# Tuning a minibinder against a Clostridium MarR regulator

The target is a DNA-binding transcriptional regulator of the MarR family, from Clostridium. The site pairs a loop with a neighbouring helix rich in polar and positively charged side chains.

Target sequence: MYREISVLFSKFLDKYNNSIENKLKQENFIGLGASHFAILIGIIFSKEKRLCMKEIASFINKDKSTVTQLVNKLIRYDLIEKKYSESDKRMCYMMLSNKGRENEALFIKIYNESEAENNIITVEERQSIENIVKKLIISIE

Starting binder, 64 residues: HPLSPEAQKYLNHYKFNASLYKKDQEYAKEHPEEKEQNEKDLKEAADAAKESWKLFEEAVKASQ

Predicted starting complex, target first:
């Protein structure tokens, strides 16, 4: 039944987001949530250590105004910075600032701790859940 | 004379959070359309700075 599954996913996401926020608070990153952290981690694990706004919006599944608010907070908190394309001044990339890079190992540690909390399920179970969720997302379009 | 490592940590936290409050103030002036989020951000930074200062004072007393 989709209703029961939807409630369980909502509870899981709430617990996951709160866990990330609490880990950030323990390291004195107050006012940052799971979406801010997802942007930071997305940049850190990207091939070129940078993401454009379109990639961020697609990745975190938020509307454009919300993505702008999240990015602007990370910029004014000096964790990421804009770098403009040499070939197109209207195109810019988000990358870690110097201060963001000083904290890169810490963000990776928080990410690894969050991933370790999910070790109670097997790799096969994790793969199965991902496949099921992808099917559900496609069916609801 | 020198601050304990714990007291120095909370002093650094205070300075960091106070600087975030100032940045949030400047941002709020420039983005009045984000009023509700700006108010939330300002409160969070102010509360964090206040808590860091309280912990700093406690750490100074504990080291005496």
């Amino acid at each position: 039944m989709y209703r029961e599954i939807s409630v369980l996913f909502s509870k899981f996401l709430d617990k996951y987001n709160n866990s990330i926020e609490n880990k950030l608070k323990q390291e004195n990153f107050i006012g940052l949530g799971a979406s801010h952290f997802a942007i930071l981690i997305g940049i850190i694990f990207s091939k070129e250590k940078r993401l454009c706004m379109k990639e961020i919006a697609s990745f975190i599944n938020k509307d454009k105004s919300t993505v702008t608010q999240l990015v602007n907070k990370l910029i004014r908190y000096d964790l990421i910075e804009k770098k403009y394309s040499e070939s197109d001044k209207r195109m810019c990339y988000m990358m870690l600032s110097n201060k963001g890079r000083e904290n890169e190992a810490l963000f990776i540690k928080i990410y690894n701790e969050s991933e370790a909390e999910n070790n109670i399920i097997t790799v096969e179970e994790r793969q199965s859940i991902e496949n099921i969720v992808k099917k559900l997302i496609i069916s609801i379009e | 004379h020198p601050l304990s490592p714990e007291a120095q940590k909370y002093l650094n936290h205070y300075k960091f959070n106070a600087s975030l409050y100032k940045k949030d103030q400047e941002y709020a002036k420039e983005h009045p359309e984000e009023k509700e989020q700006n108010e939330k951000d300002l409160k969070e930074a102010a509360d964090a700075a206040k808590e860091s200062w309280k912990l700093f004072e406690e750490a100074v007393k504990a080291s005496q």

Every structure here is generated by a model, and every effect on binding is predicted from those structures, not measured.

At the start, the binder's first helix places His13 and Asn17 against target Asn28, while Leu20, Lys23, Asp24 and Tyr27 face the target helix bearing Asn72, Arg76 and Tyr77. Its second helix offers Asp41 and Glu44 to target Lys73, and Ala48 to target Ile30. Each mutant is built on, and compared with, the best design so far: the incumbent.

## 1. His13Leu/Leu20Ile

Q: Does His13Leu/Leu20Ile leave binding unchanged?

A: No, predicted binding goes down. Leu13 still rests against target Asn28, and Ile20 against target Tyr77. Elsewhere, binder Asn17 and Tyr27 lose their hydrogen bonds to target Asn28 and Asn72, suggesting that the new shapes shift the first helix. The starting design stays.

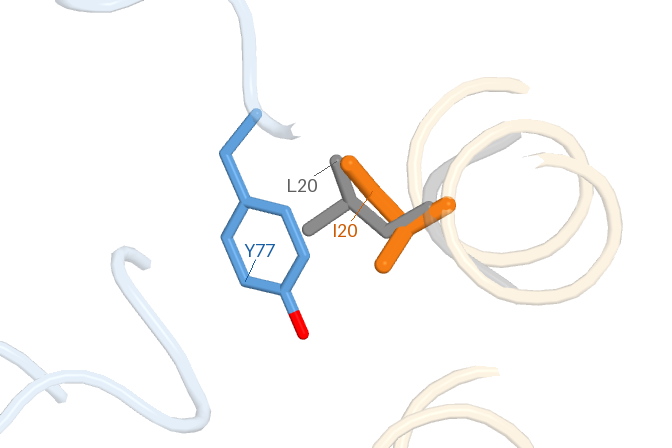
Leu20Ile beside target Tyr77, with the old side chain gray, the new one orange and the target blue. Here and below, any dashes link polar atoms that lie close in one sampled model; a bond that most other predictions lack is treated as absent in the text.

## 2. Glu51Arg

Q: If the incumbent acquires Glu51Arg, which way does binding move?

A: Probably nowhere; the prediction stays flat. This second-helix glutamate has no lasting contact with the target, and arginine only grazes target Ile30. The charge reversal is set aside.

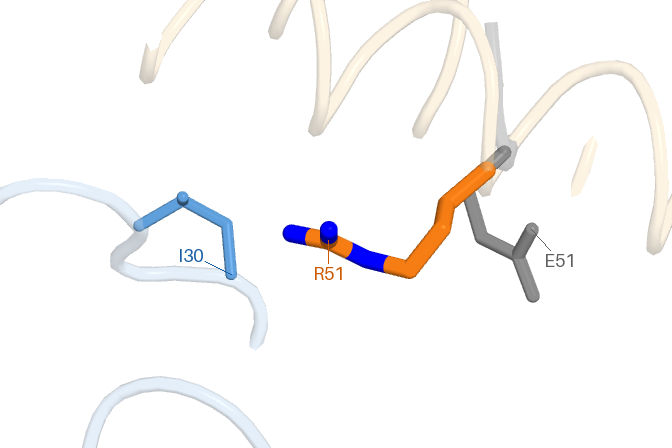
Glu51Arg near target Ile30.

## 3. Lys23Asp/Glu44Ala

Q: How does Lys23Asp/Glu44Ala change engagement with the target?

A: It greatly weakens predicted engagement, and the pair is dropped. In the incumbent, Lys23 hydrogen-bonds to the backbone of target Arg76, while Glu44 touches target Gly31 and forms a salt bridge with Lys73. Short, acidic aspartate and tiny alanine seem poorly equipped for those jobs, but the mutant cannot be placed reliably, so its contacts are unknown.

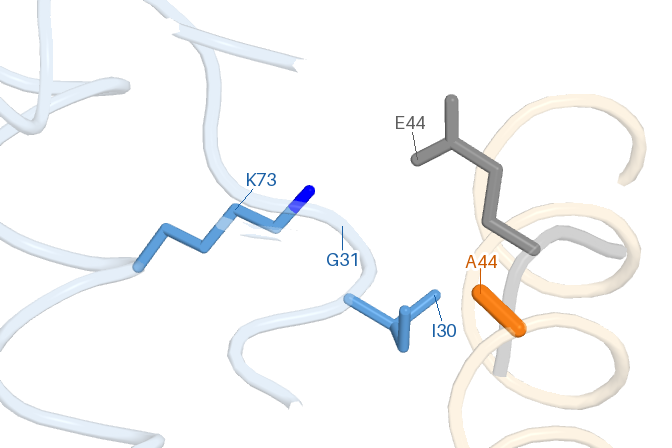
Glu44Ala with target Ile30, Gly31 and Lys73.

## 4. His13Lys/Asp24Glu

Q: Is binding the same after His13Lys/Asp24Glu?

A: No, it is predicted to fall, so neither is kept. Lys13 retains histidine's contact with target Asn28. Glu24 keeps the salt bridge to target Arg76 but loses aspartate's hydrogen bond and packing with target Tyr77, which binder Phe16 now touches. The longer acid may fit less neatly, though lysine could also be responsible.

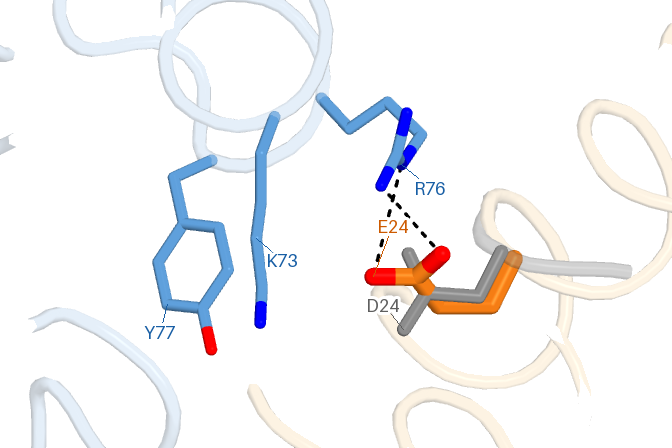
Asp24Glu among target Lys73, Arg76 and Tyr77.

## 5. Glu44Gln

Q: Suppose the incumbent takes on Glu44Gln: where does binding go?

A: It is expected to stay level, and the incumbent stands. Neutral glutamine gives up the salt bridge to target Lys73 and only brushes that residue, Ile30 and Gly31. A negative charge at binder position 44 therefore looks dispensable, perhaps because water competes for this salt bridge.

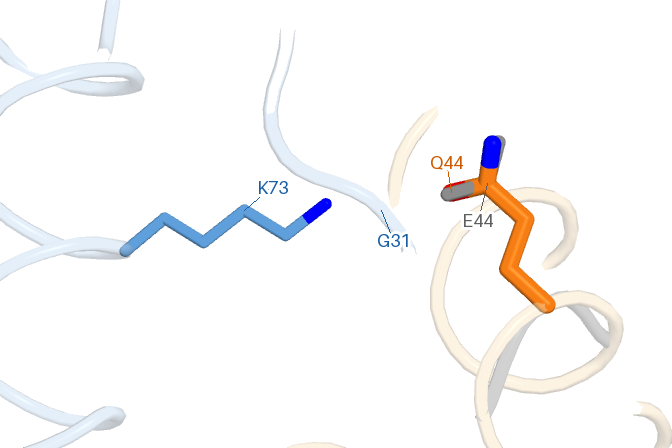
Glu44Gln beside target Gly31 and Lys73.

## 6. Asp41Asn/Ala48Thr

Q: What does Asp41Asn/Ala48Thr do to engagement?

A: Modelled engagement drops sharply, and the mutant is discarded with no dependable bound arrangement. Binder Asp41 normally pairs with target Lys73 and Arg76, using a charge that asparagine lacks. Threonine might also crowd target Ile30, where Ala48 sits. The two effects cannot be separated.

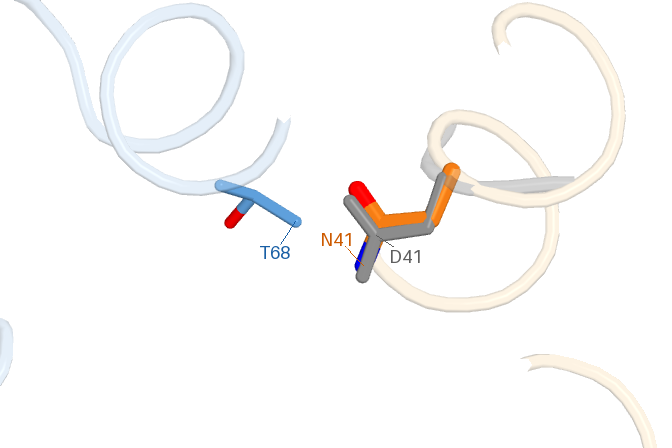
Asp41Asn near target Thr68, with the old binder laid onto the new pose.

## 7. Phe16Trp/Asp24Val

Q: Does binding hold steady with Phe16Trp/Asp24Val?

A: No, predicted binding falls steeply, and both are rejected. The incumbent's Phe16 lies against target Lys99, and its Asp24 engages target Arg76 and Tyr77. The mutant's placement is uncertain, but valine cannot supply aspartate's salt bridge, and tryptophan's bulk may add to the cost.

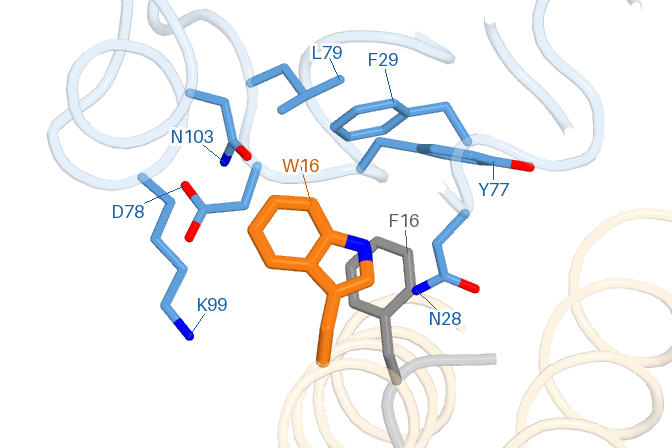
Phe16Trp with surrounding target residues, including Asn28, Tyr77 and Lys99.

## 8. Leu20Phe/Tyr27Trp

Q: Which direction would binding take with Leu20Phe/Tyr27Trp?

A: Far downward, the model predicts, so the incumbent remains. Its Leu20 sits against target Tyr77, and its Tyr27 lies along target Asn72 and Arg76, hydrogen-bonding to the former. Both replacements are larger and may overcrowd the target helix, though no trustworthy complex emerges to confirm this.

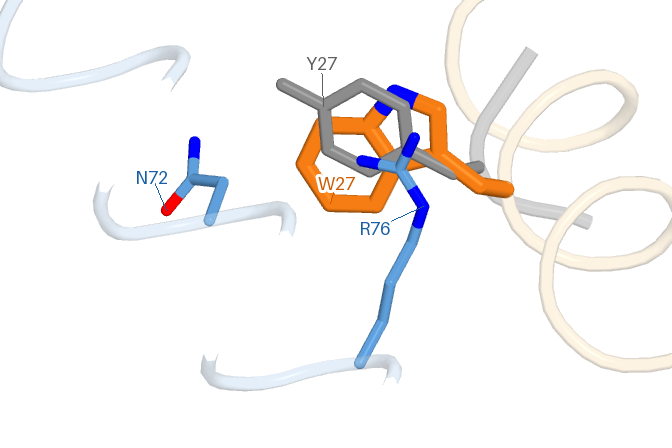
Tyr27Trp beside target Asn72 and Arg76.

## 9. Glu34His

Q: How does Glu34His affect engagement?

A: It weakens computed engagement and is not kept. This residue in the binder's loop touches target Gln69 before and after, so the contacts do not explain the loss.

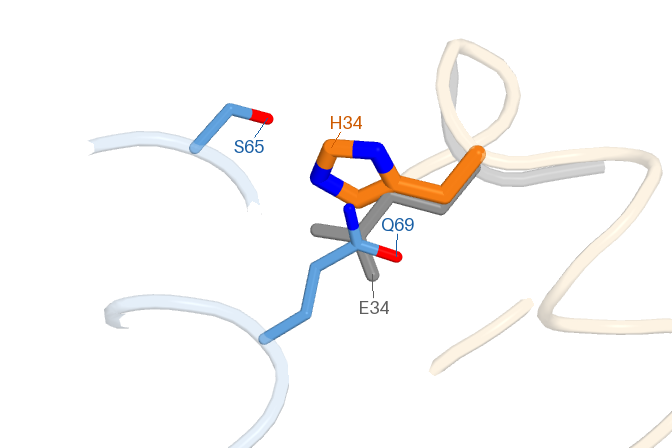
Glu34His with target Ser65 and Gln69.

## 10. Asp24Leu/Glu34Gly

Q: Does Asp24Leu/Glu34Gly leave binding as it is?

A: No, predicted binding plunges, and the pair is dropped without a settled binding position. Leucine cannot reproduce Asp24's polar bonds to target Arg76 and Tyr77, and glycine removes the side chain that meets target Gln69. Each replacement of Asp24 so far accompanies a loss, although always alongside another mutation.

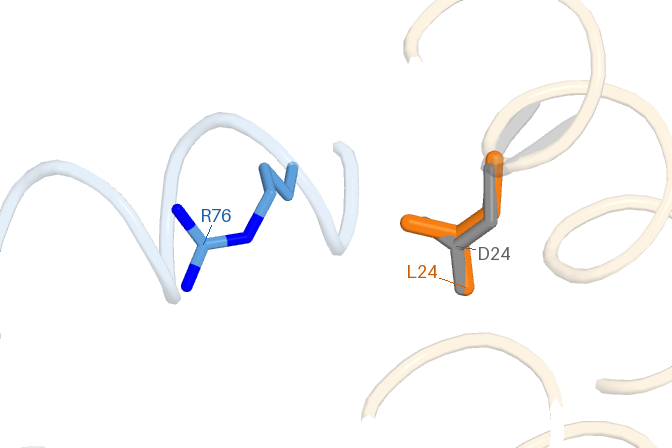
Asp24Leu near target Arg76, with the old binder superimposed on the new pose.

## 11. Asn17Gln

Q: If the incumbent gains Asn17Gln, where does binding move?

A: Probably nowhere; it is predicted to be about the same. Asparagine hydrogen-bonds to target Asn28, and the longer glutamine also reaches that residue's backbone. The cost of ordering a more flexible side chain may cancel the benefit. Asn17 stays.

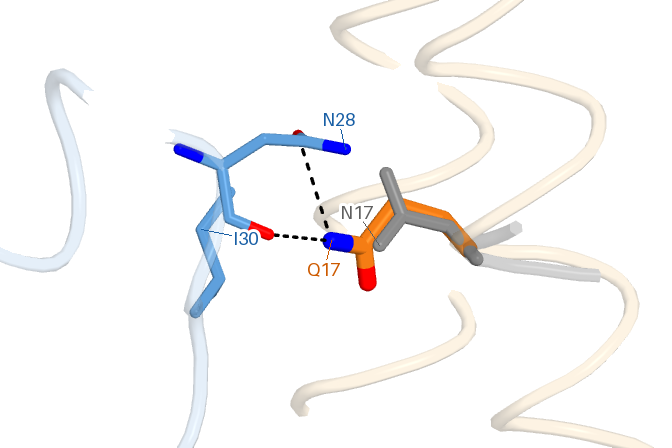
Asn17Gln beside target Asn28 and Ile30.

## 12. His13Trp/Glu44Thr

Q: How does His13Trp/Glu44Thr alter engagement?

A: It strengthens predicted engagement, and this mutant becomes the incumbent. Trp13 meets target Asn28 as histidine does, but with a broader ring system. Thr44 trades glutamate's contacts with target Gly31 and Lys73 for packing against Ile30, a plausible partner for its methyl group. Either mutation, or both, could supply the gain.

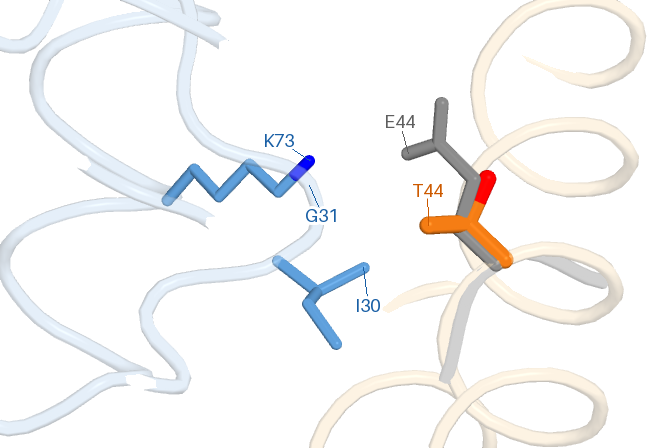
Glu44Thr with target Ile30, Gly31 and Lys73.

## 13. Glu51Arg

Q: With Trp13 and Thr44 in place, does Glu51Arg leave binding unchanged?

A: No, predicted binding goes up, and Arg51 is carried forward. Neither side chain holds a stable target contact, so there is no direct explanation. Elsewhere, binder Phe16 settles against target Tyr77, and binder Leu20 and Lys23 against target Arg76. Binder Asp24 lets go of Tyr77, and Asp41 loses its packing against target Lys73. A mutation that is neutral in one background can evidently help in another.

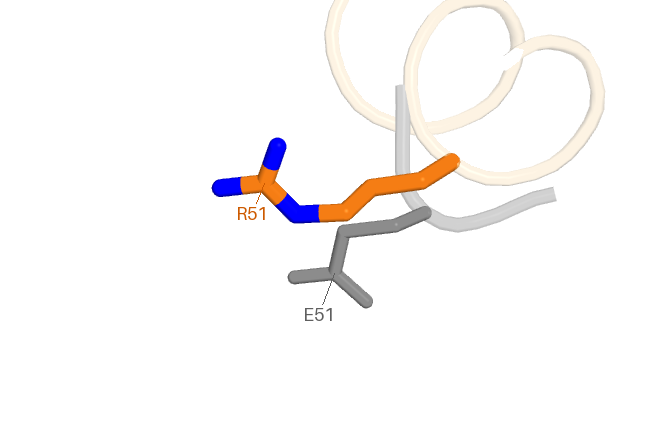
Glu51Arg, with no target residue close enough to draw.

## 14. Asn17Tyr/Asp47Arg

Q: Should the incumbent acquire Asn17Tyr/Asp47Arg, which way does binding go?

A: Strongly upward in the prediction, and both mutations join the incumbent. Where Asn17 bonds to target Asn28, Tyr17 hydrogen-bonds to the backbone of both Asn28 and Ile30. Binder Trp13 now also touches target Phe29, while binder Arg51 bonds to Asn28 and leans on Ile30.

Tyrosine's rigid reach and terminal hydroxyl may help seat the binder against this loop. Position 47, on the second helix, makes no persistent contact either way, but an indirect contribution cannot be excluded.

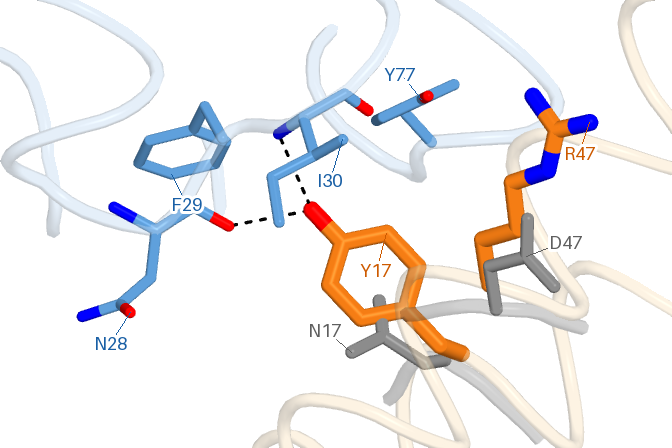
Asn17Tyr/Asp47Arg with target Asn28, Phe29, Ile30 and Tyr77.

## 15. Leu20Pro

Q: What happens to engagement with Leu20Pro?

A: It is predicted to weaken severely, so leucine stays. Leu20 nestles against target Arg76 and Tyr77, whereas the proline mutant finds no convincing fit. Proline lacks the backbone hydrogen that helical bonding needs, and it probably distorts the first helix.

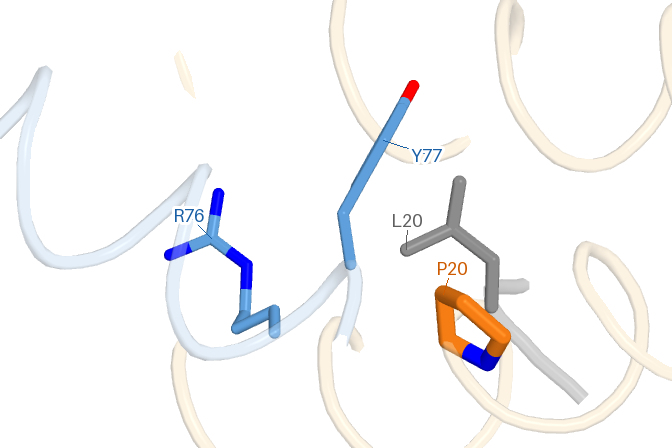
Leu20Pro beside target Arg76 and Tyr77.

## 16. Tyr17Trp/Leu20Ile

Q: Is binding unaffected by Tyr17Trp/Leu20Ile?

A: No, computed binding goes far down, and neither is adopted. Trp17 presses against target Ile30 and Tyr77 but loses tyrosine's backbone hydrogen bonds. Ile20 keeps target Tyr77 and loses Arg76, while binder Ala48 and Arg51 come away from target Ile30. The missing hydroxyl is a plausible cause, but Leu20Ile also appears in the first mutant and may share the blame.

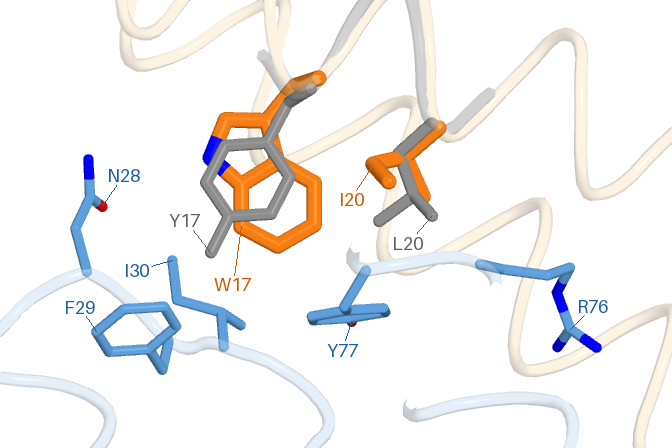
Tyr17Trp/Leu20Ile among target Asn28, Phe29, Ile30, Arg76 and Tyr77.

## 17. Tyr27Ile

Q: If the incumbent picks up Tyr27Ile, which way does binding move?

A: Steeply downward, by prediction, so tyrosine is retained. Isoleucine still touches target Arg76 but loses both the hydrogen bond and the packing with target Asn72. Binder Lys23 also loses its bond to the Arg76 backbone, and a new contact between binder Tyr17 and target Tyr77 does not compensate. Position 27 seems to need tyrosine's reach and polar tip.

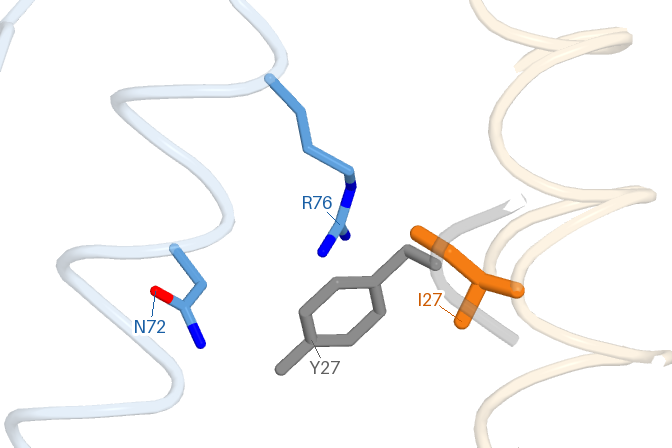
Tyr27Ile beside target Asn72 and Arg76.

## What this target wants

The best design is mutant 14, carrying His13Trp/Asn17Tyr/Glu44Thr/Asp47Arg/Glu51Arg. Its interface is modelled with confidence, and it is predicted to bind far better than the start.

Final sequence: HPLSPEAQKYLNWYKFYASLYKKDQEYAKEHPEEKEQNEKDLKTAARAAKRSWKLFEEAVKASQ

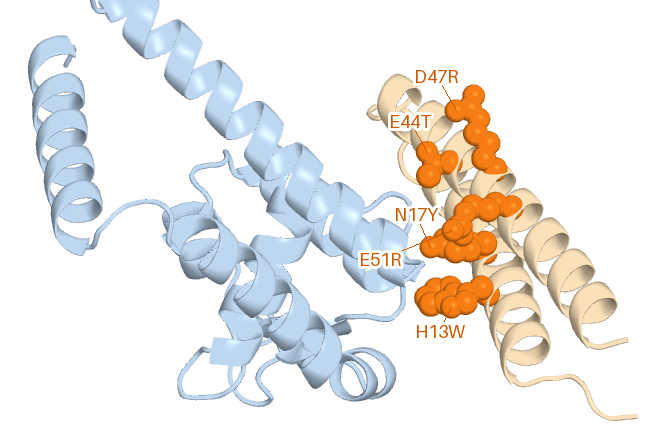
The whole final complex, with the target pale blue, the binder pale orange and side chains that differ from the start as orange spheres.

At the target loop from Asn28 to Ile30, the predictions favor close packing combined with hydrogen bonds to the backbone. Binder Tyr17 supplies those bonds and Trp13 a broad aromatic face. Small Thr44 and Ala48 sit against Ile30, while the long Arg51 reaches both Ile30 and Asn28. Most of these mutations arrive in pairs, so their individual worth is uncertain.

Along the target helix, the predictions favor keeping the original binder residues: aspartates at 24 and 41 for the positive patch of Lys73 and Arg76, leucine at 20 against Arg76 and Tyr77, lysine at 23 for the Arg76 backbone, and tyrosine at 27 for Asn72. Binder Phe16 and Glu34 complete the surface, against target Tyr77 and Gln69.

Single mutations argue against proline at 20, isoleucine at 27 and histidine at 34. Paired mutations also caution against removing the charge at 24 or 41, enlarging 20 and 27, or replacing Tyr17 with a ring that lacks its hydroxyl.